User: The target is the cation transport regulator ChaC from Salisediminibacterium halotolerans.

Target sequence: MHYYFAFGSCMHQADIARTVEAETIGPAVLDGYRLAFTKYAASREGGVADIVEASGDFVEGMVFAVPDFIELDKREGAPNLYVRTAVNVSLLATDEELTAATYMIKDKEPVELAPSAYYAGLITEGAEQLSSAYQTKLQSILQQTRKRL

Starting minibinder: MSTRELLKKGLSRAELERLVRRLSYAYNYKKSKFSGEKIEEAERALAAAQAAFKSGDLEKTRQKALELAEILAEI

Predicted structure:
């Protein structure tokens, strides 16, 4: 059994089910990182979700149990676009720490690029199970990214 | 390992700060999903842990953090 931490468009059970058979474990937090949009991808017509180290900041997401990472690697264009990386997350409902794989942009651009409205909507929908505080934080991040011109 | 298990060990100041922060994330999540006396108890315990940490009283911080973790586990 392998754990996968999703922080972008793949946080919804219905979305990940299109890629791999997955069991929802629950919402989790990754301390010391922040959500960022560090690379343009034509397939998403805008900046794509990434996480970067940021002391004092955090990312909430969803943990899934998956049989392996073969199809997720293909979906994420690993190892060329995203790199699969091990992180320690804490389950928000049960206070259990676990090690999960997540995907981070390999070659981050120096200036963040706004996600498309559609892609931002997918992230927002996926975040519906996360804390209300994080959902507010997410909207602030998305708004600020779109206004950086 | 759960925060309750970690708080029963000898902890450095930095480790204790990290565990209190983890508990604050769990508190914020449960506050967004639940209401009632247990949430209010958790709020008071979190505030007490944060205040004790700020004052440098690490043993009181650990005690209040453990109390918070136990309250959150009941929610």
């Amino acid at each position: 059994m392998h754990y996968y931490f999703a922080f972008g468009s793949c946080m919804h059970q219905a979305d990940i089910a299109r890629t791999v058979e997955a069991e929802t474990i629950g919402p989790a937090v990754l301390d010391g990182y922040r959500l960022a949009f560090t690379k343009y991808a034509a397939s998403r017509e805008g900046g794509v979700a990434d996480i970067v180290e940021a002391s004092g900041d955090f990312v909430e997401g969803m943990v899934f149990a998956v049989p392996d990472f073969i199809e997720l690697d293909k979906r994420e264009g690993a190892p060329n676009l995203y790199v699969r990386t091990a992180v320690n997350v804490s389950l928000l409902a049960t206070d259990e720490e676990l090690t999960a794989a997540t995907y981070m942009i390999k070659d981050k651009e120096p200036v963040e690029l706004a996600p498309s409205a559609y892609y931002a909507g997918l992230i927002t929908e996926g975040a519906e199970q996360l804390s209300s505080a994080y959902q507010t934080k997410l909207q602030s991040i998305l708004q600020q990214t779109r206004k950086r011109l | 390992m759960s925060t309750r298990e970690l708080l029963k060990k000898g902890l450095s100041r930095a480790e204790l700060e990290r565990l209190v922060r983890r508990l604050s994330y769990a508190y914020n999540y449960k506050k967004s999903k639940f209401s009632g006396e247990k949430i209010e108890e958790a709020e008071r315990a979190l505030a007490a842990a944060q205040a004790a940490f700020k004052s440098g009283d690490l043993e009181k911080t650990r005690q209040k953090a453990l109390e918070l973790a136990e309250i959150l586990a009941e929610i």

Reply: Every structure and binding effect discussed here is computed, not measured.

User: What does Arg22Tyr do in the binder's second helix? Arg22 forms salt bridges with target Asp95 and Glu97 and hydrogen bonds to Ser90.

Reply: Predicted affinity decreases sharply, and no reliable binding pose emerges. Tyrosine has no positive charge to pair with those acids, which probably explains the loss. The starting design remains the parent.

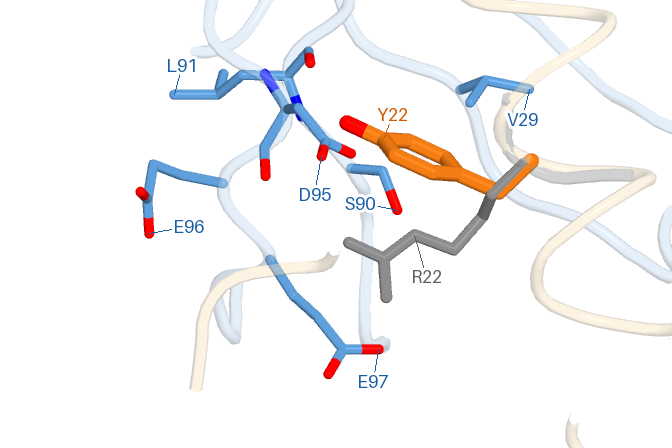
Arg22Tyr overlaid on the parent's pose near target Ser90, Asp95 and Glu97, with the old side chain gray, the new one orange and target residues blue. Throughout, dashed lines are the polar contacts of just the one model drawn; the text goes by what most predictions agree on, which may be fewer bonds.

User: And Tyr29His? That tyrosine rests against target Pro27, Leu92, Ala93 and Ser131.

Reply: It is predicted to destabilize the complex severely, leaving the binder's placement uncertain. Histidine is smaller and more polar, so it likely covers this mostly nonpolar patch poorly.

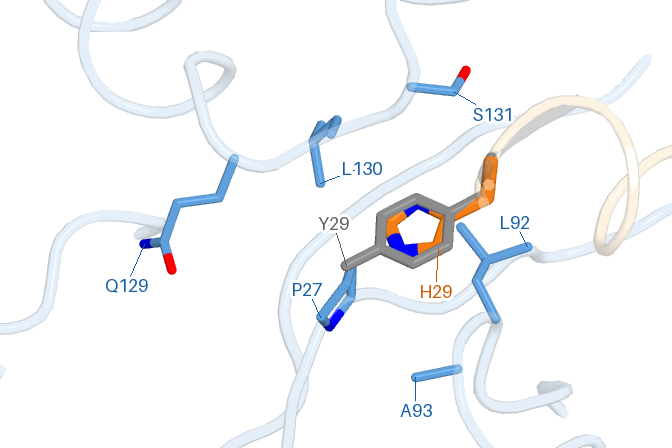
Tyr29His overlaid on the parent's pose beside target Pro27, Leu92, Ala93 and Ser131.

User: Near the binder's N-terminus, Ser2 only grazes target Asp95 and Glu96. What about Ser2Glu?

Reply: A large decrease in affinity is predicted. Glu2 brushes the same residues and target Thr94, probably bringing unwelcome negative charge to an acidic stretch.

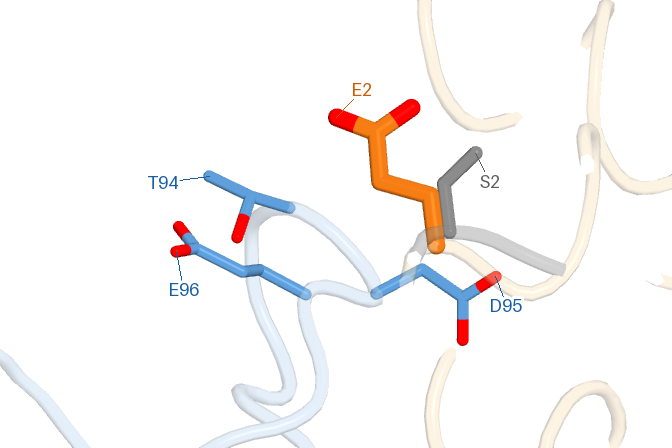
Ser2Glu beside target Thr94, Asp95 and Glu96.

User: How does Arg22Gln/Tyr29Leu fare? It changes both the arginine bridging the target's acids and the tyrosine on its Pro27 patch.

Reply: Predicted affinity decreases steeply, with no dependable pose. Glutamine lacks the charge and leucine the broad ring. Either could be responsible, since neither is tested alone.

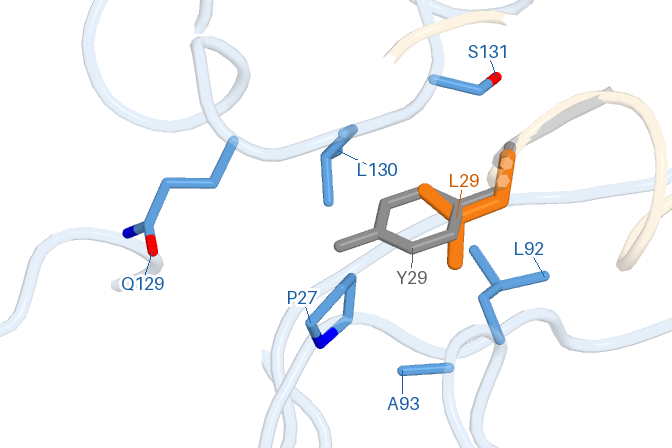
Tyr29Leu overlaid on the parent's pose near target Pro27, Leu92, Ala93 and Ser131.

User: Ala26, in the second helix, makes faint contact with target Leu92. What happens with Ala26Ser?

Reply: Predicted affinity is essentially unchanged, and the parent stays. Ser26 hydrogen bonds to the backbone of target Leu92, but that gain may only repay the cost of taking its hydroxyl out of water.

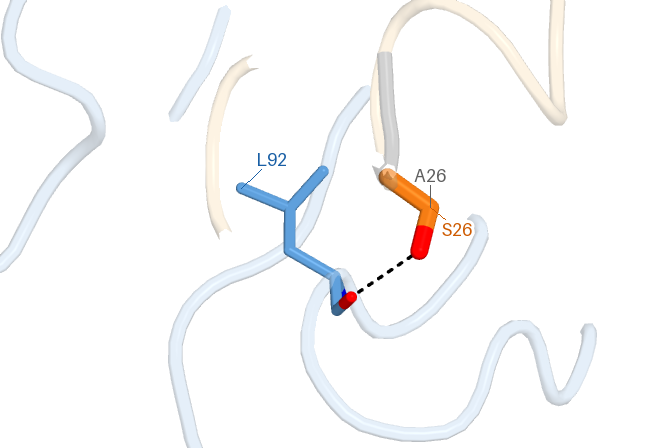
Ala26Ser beside target Leu92.

User: What about Ser2Thr/Ala26Val, at those two light contacts with the target's Asp95, Glu96 and Leu92?

Reply: The pair is predicted to stabilize the complex and becomes the parent. Thr2 packs against target Asp95 and Glu96, and Val26 against Asp95. Binder Arg22 adds a hydrogen bond to the Asp95 backbone and packs against Glu97, while binder Asn28 meets target Ala133. Slightly larger, branched side chains plausibly fill spare room, though neither mutation can take sole credit.

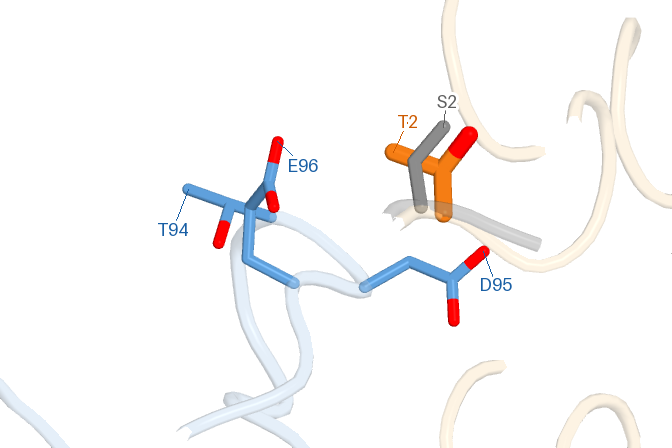
Ser2Thr beside target Thr94, Asp95 and Glu96.

User: From this parent, what does Thr2Ser/Ser32Asp do? Thr2 lies against target Asp95 and Glu96. Ser32, in the second helix, touches target Ser131 and Ser132 and hydrogen bonds to the latter's backbone.

Reply: Predicted affinity decreases. Ser2 returns to a glancing contact. Asp32 bonds to both backbone and side chain of target Ser132 but leaves Ser131. Binder Asn28 loses target Ala133, and binder Lys33 loses its hydrogen bond to the target Gln129 backbone. These losses seem to outweigh the added bond, though the mutations' shares are unclear.

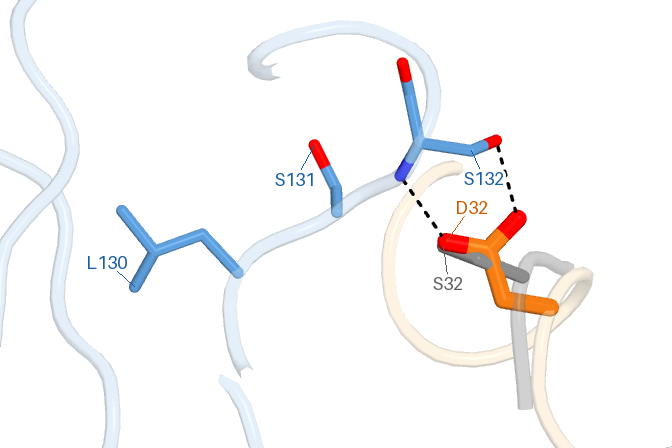
Ser32Asp beside target Leu130, Ser131 and Ser132.

User: And Leu6Ala/Arg21Asn? Leu6, in the first helix, skims target Glu97, while Arg21, in the second, packs against target Asp31 in a salt bridge.

Reply: This variant is predicted to destabilize the complex greatly. Ala6 makes no lasting contact, and Asn21 hardly reaches Asp31. Binder Arg22, Asn28 and Ser32 each lose an interaction too. The missing salt bridge is a plausible cause, but Leu6Ala may contribute.

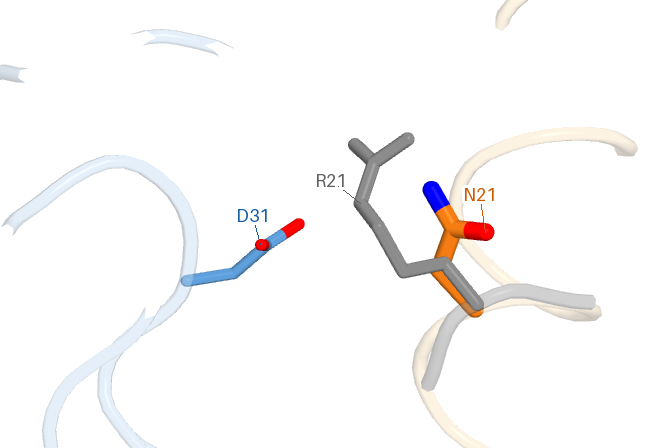
Arg21Asn beside target Asp31.

User: Lys30, in the second helix, lies against target Ala93 and hydrogen bonds to its backbone. How does Lys30Arg compare?

Reply: Affinity is predicted to decrease. Arg30 keeps both interactions and adds a hydrogen bond to the target Leu92 backbone, so the contacts do not explain the result.

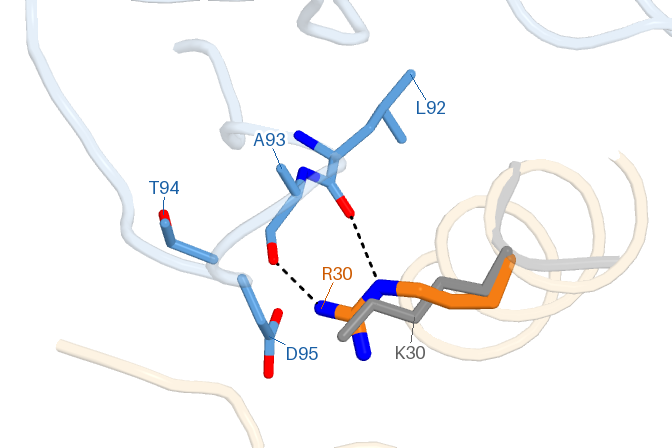
Lys30Arg beside target Leu92, Ala93, Thr94 and Asp95.

User: What about Met1Trp? The binder's first residue forms a backbone-to-backbone hydrogen bond with target Glu97.

Reply: Predicted affinity decreases drastically, and the pose becomes unreliable. Tryptophan could make the same backbone bond in principle, so its bulky ring may be what disturbs the fit.

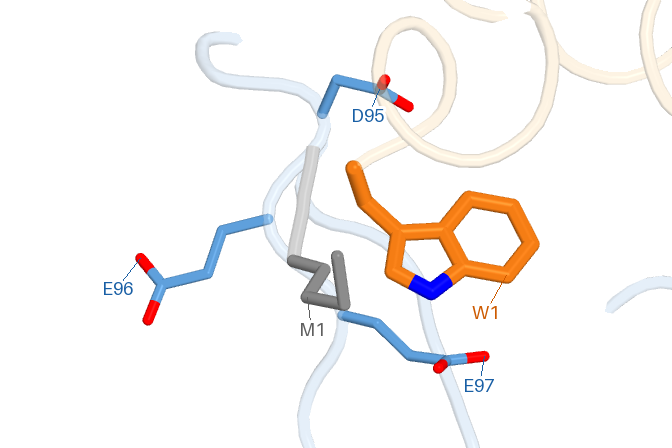
Met1Trp near target Asp95, Glu96 and Glu97.

User: Thr3, in the first helix, hydrogen bonds to target Asp95 through both backbone and side chain. What does Thr3Ser do?

Reply: Predicted affinity increases, and this variant becomes the parent. Ser3 keeps both bonds, while binder Ser32 loses its bond to the target Ser132 backbone. The contacts offer no clear reason for the gain, but they suggest that threonine's methyl group is dispensable here.

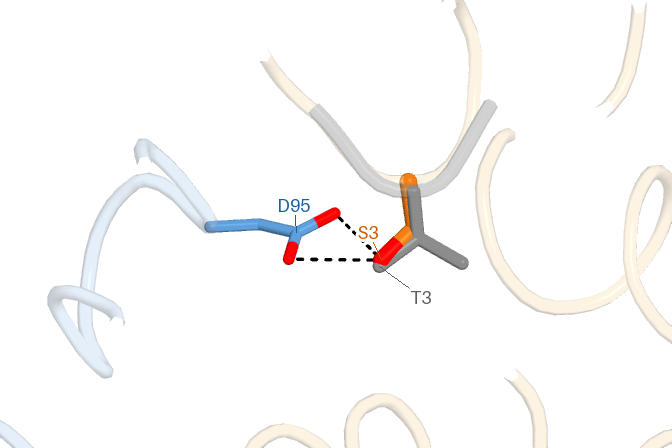
Thr3Ser beside target Asp95.

User: How about Lys30Leu, replacing the lysine that touches target Ala93 and bonds to its backbone?

Reply: Strong destabilization of the complex is predicted, without a trustworthy pose. Leucine's side chain cannot donate that hydrogen bond. Since arginine can and also falls short, lysine's slender shape may matter as well.

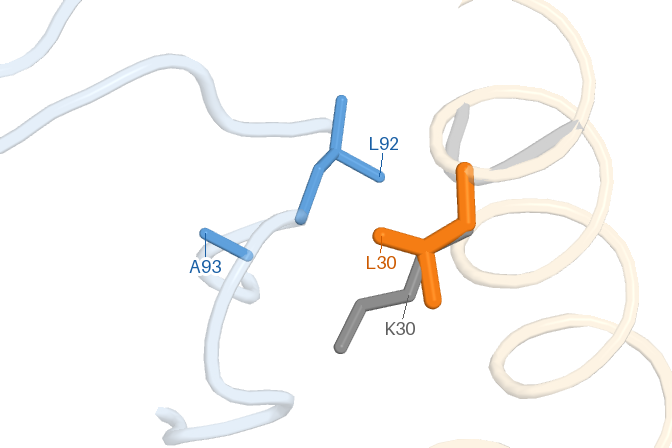
Lys30Leu overlaid on the parent's pose beside target Leu92 and Ala93.

User: And Thr2Arg, where threonine sits against target Asp95 and Glu96?

Reply: Predicted affinity decreases sharply. Arg2 packs against Asp95 without forming a salt bridge. Binder Met1 loses its backbone bond to target Glu97, and binder Ser3 loses both bonds to Asp95. Glutamate also does poorly here, suggesting that long side chains of either charge suit this spot badly.

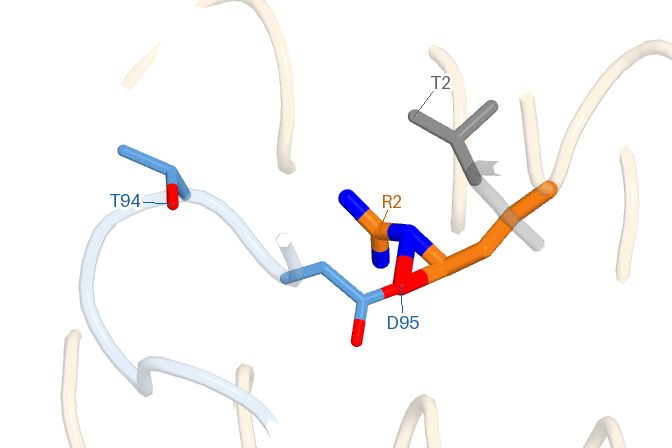
Thr2Arg near target Thr94 and Asp95, with the parent overlaid on the variant's pose.

User: What happens with Leu6Phe/Ser32Met? Leu6 brushes target Glu97, and Ser32 rests on target Ser131 and Ser132.

Reply: Together they are predicted to destabilize the complex substantially. Phe6 still only skims Glu97, while Met32 extends its contacts to target Leu130. Binder Thr2 no longer packs against target Asp95, nor Arg22 against Glu97, and binder Lys33 loses its bond to target Gln129. Extra bulk at either position may shift the binder.

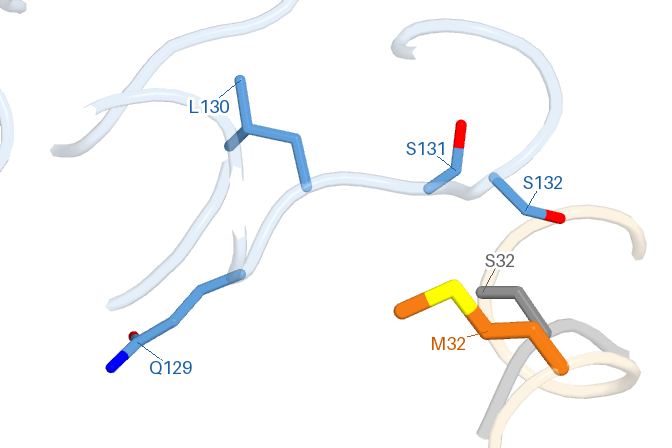
Ser32Met beside target Gln129, Leu130, Ser131 and Ser132.

User: What about Leu6Asn/Tyr29Val, changing the leucine near target Glu97 and the tyrosine covering target Pro27, Leu92, Ala93 and Ser131?

Reply: A steep decrease in affinity is predicted, and no convincing pose remains. Valine is probably too short to span the patch, consistent with the other Tyr29 replacements, although Leu6Asn could share the blame.

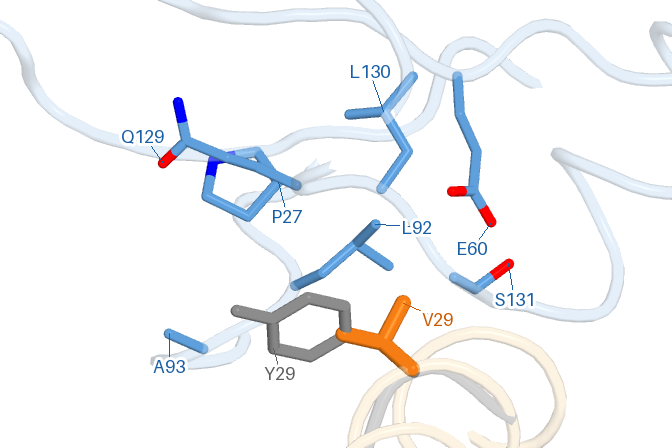
Tyr29Val overlaid on the parent's pose near target Pro27, Leu92, Ala93 and Ser131.

User: Leu23, in the second helix, makes slight contact with target Asp95. What does Leu23Arg do?

Reply: Predicted affinity decreases. Arg23 forms a salt bridge with Asp95, but binder Val26 stops packing there. That aspartate already pairs with binder Arg22 and Ser3, so another partner may add little while displacing useful packing.

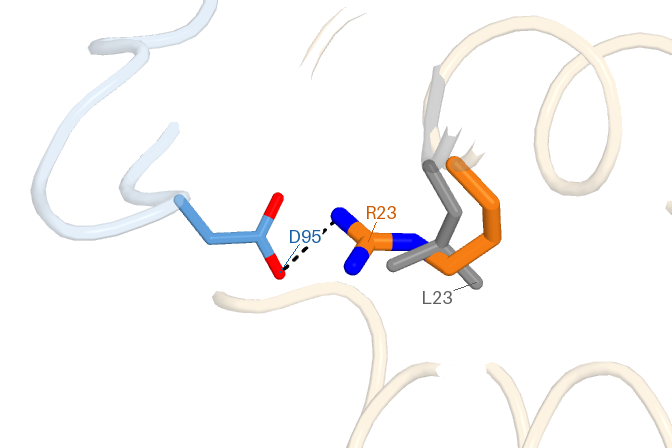
Leu23Arg beside target Asp95.

User: Which design comes out best, and what does this target want?

Reply: The best carries Ser2Thr/Thr3Ser/Ala26Val, with a confidently modelled interface and a large increase in predicted affinity over the start.

Final minibinder: MTSRELLKKGLSRAELERLVRRLSYVYNYKKSKFSGEKIEEAERALAAAQAAFKSGDLEKTRQKALELAEILAEI

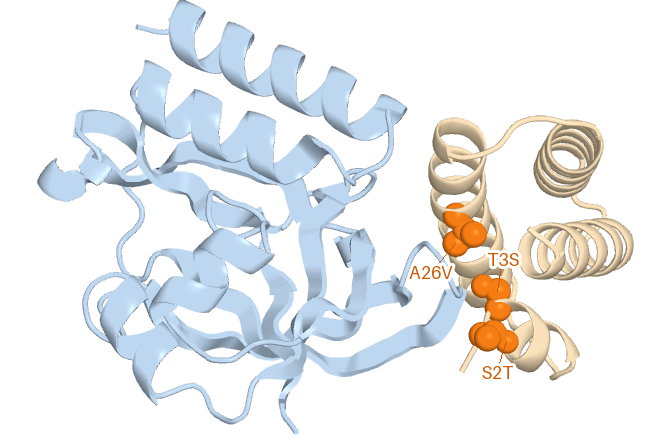
The final complex, with the target pale blue, the binder pale orange and side chains that differ from the start as orange spheres.

The predictions favor a close fit around the target's acidic stretch from Asp95 to Glu97. Binder Arg22 supplies the positive charge, Met1 a backbone hydrogen bond, and Ser3 a small hydroxyl side chain bonded to Asp95. Compact, branched Thr2 and Val26 pack alongside, though their benefit is seen only together.

They also favor keeping binder Tyr29's broad ring over target Pro27, Leu92, Ala93 and Ser131, and binder Lys30 at the Ala93 backbone. Binder Arg21 pairs with target Asp31, Ser32 rests on target Ser131 and Ser132, and Leu6 lies near target Glu97, but these three are varied only in double mutants. Binder Tyr25, on target Val29, Asp31 and Phe58, and binder Lys33, at the target Gln129 backbone, contribute contacts but are never varied.

The predictions disfavor tryptophan at binder position 1, long charged residues at 2, removing the charge at 22 and shrinking the ring at 29. Extra polar contacts are no guarantee either: the new hydrogen bonds at 26 and 30 and the new salt bridge at 23 all come without an increase in predicted affinity.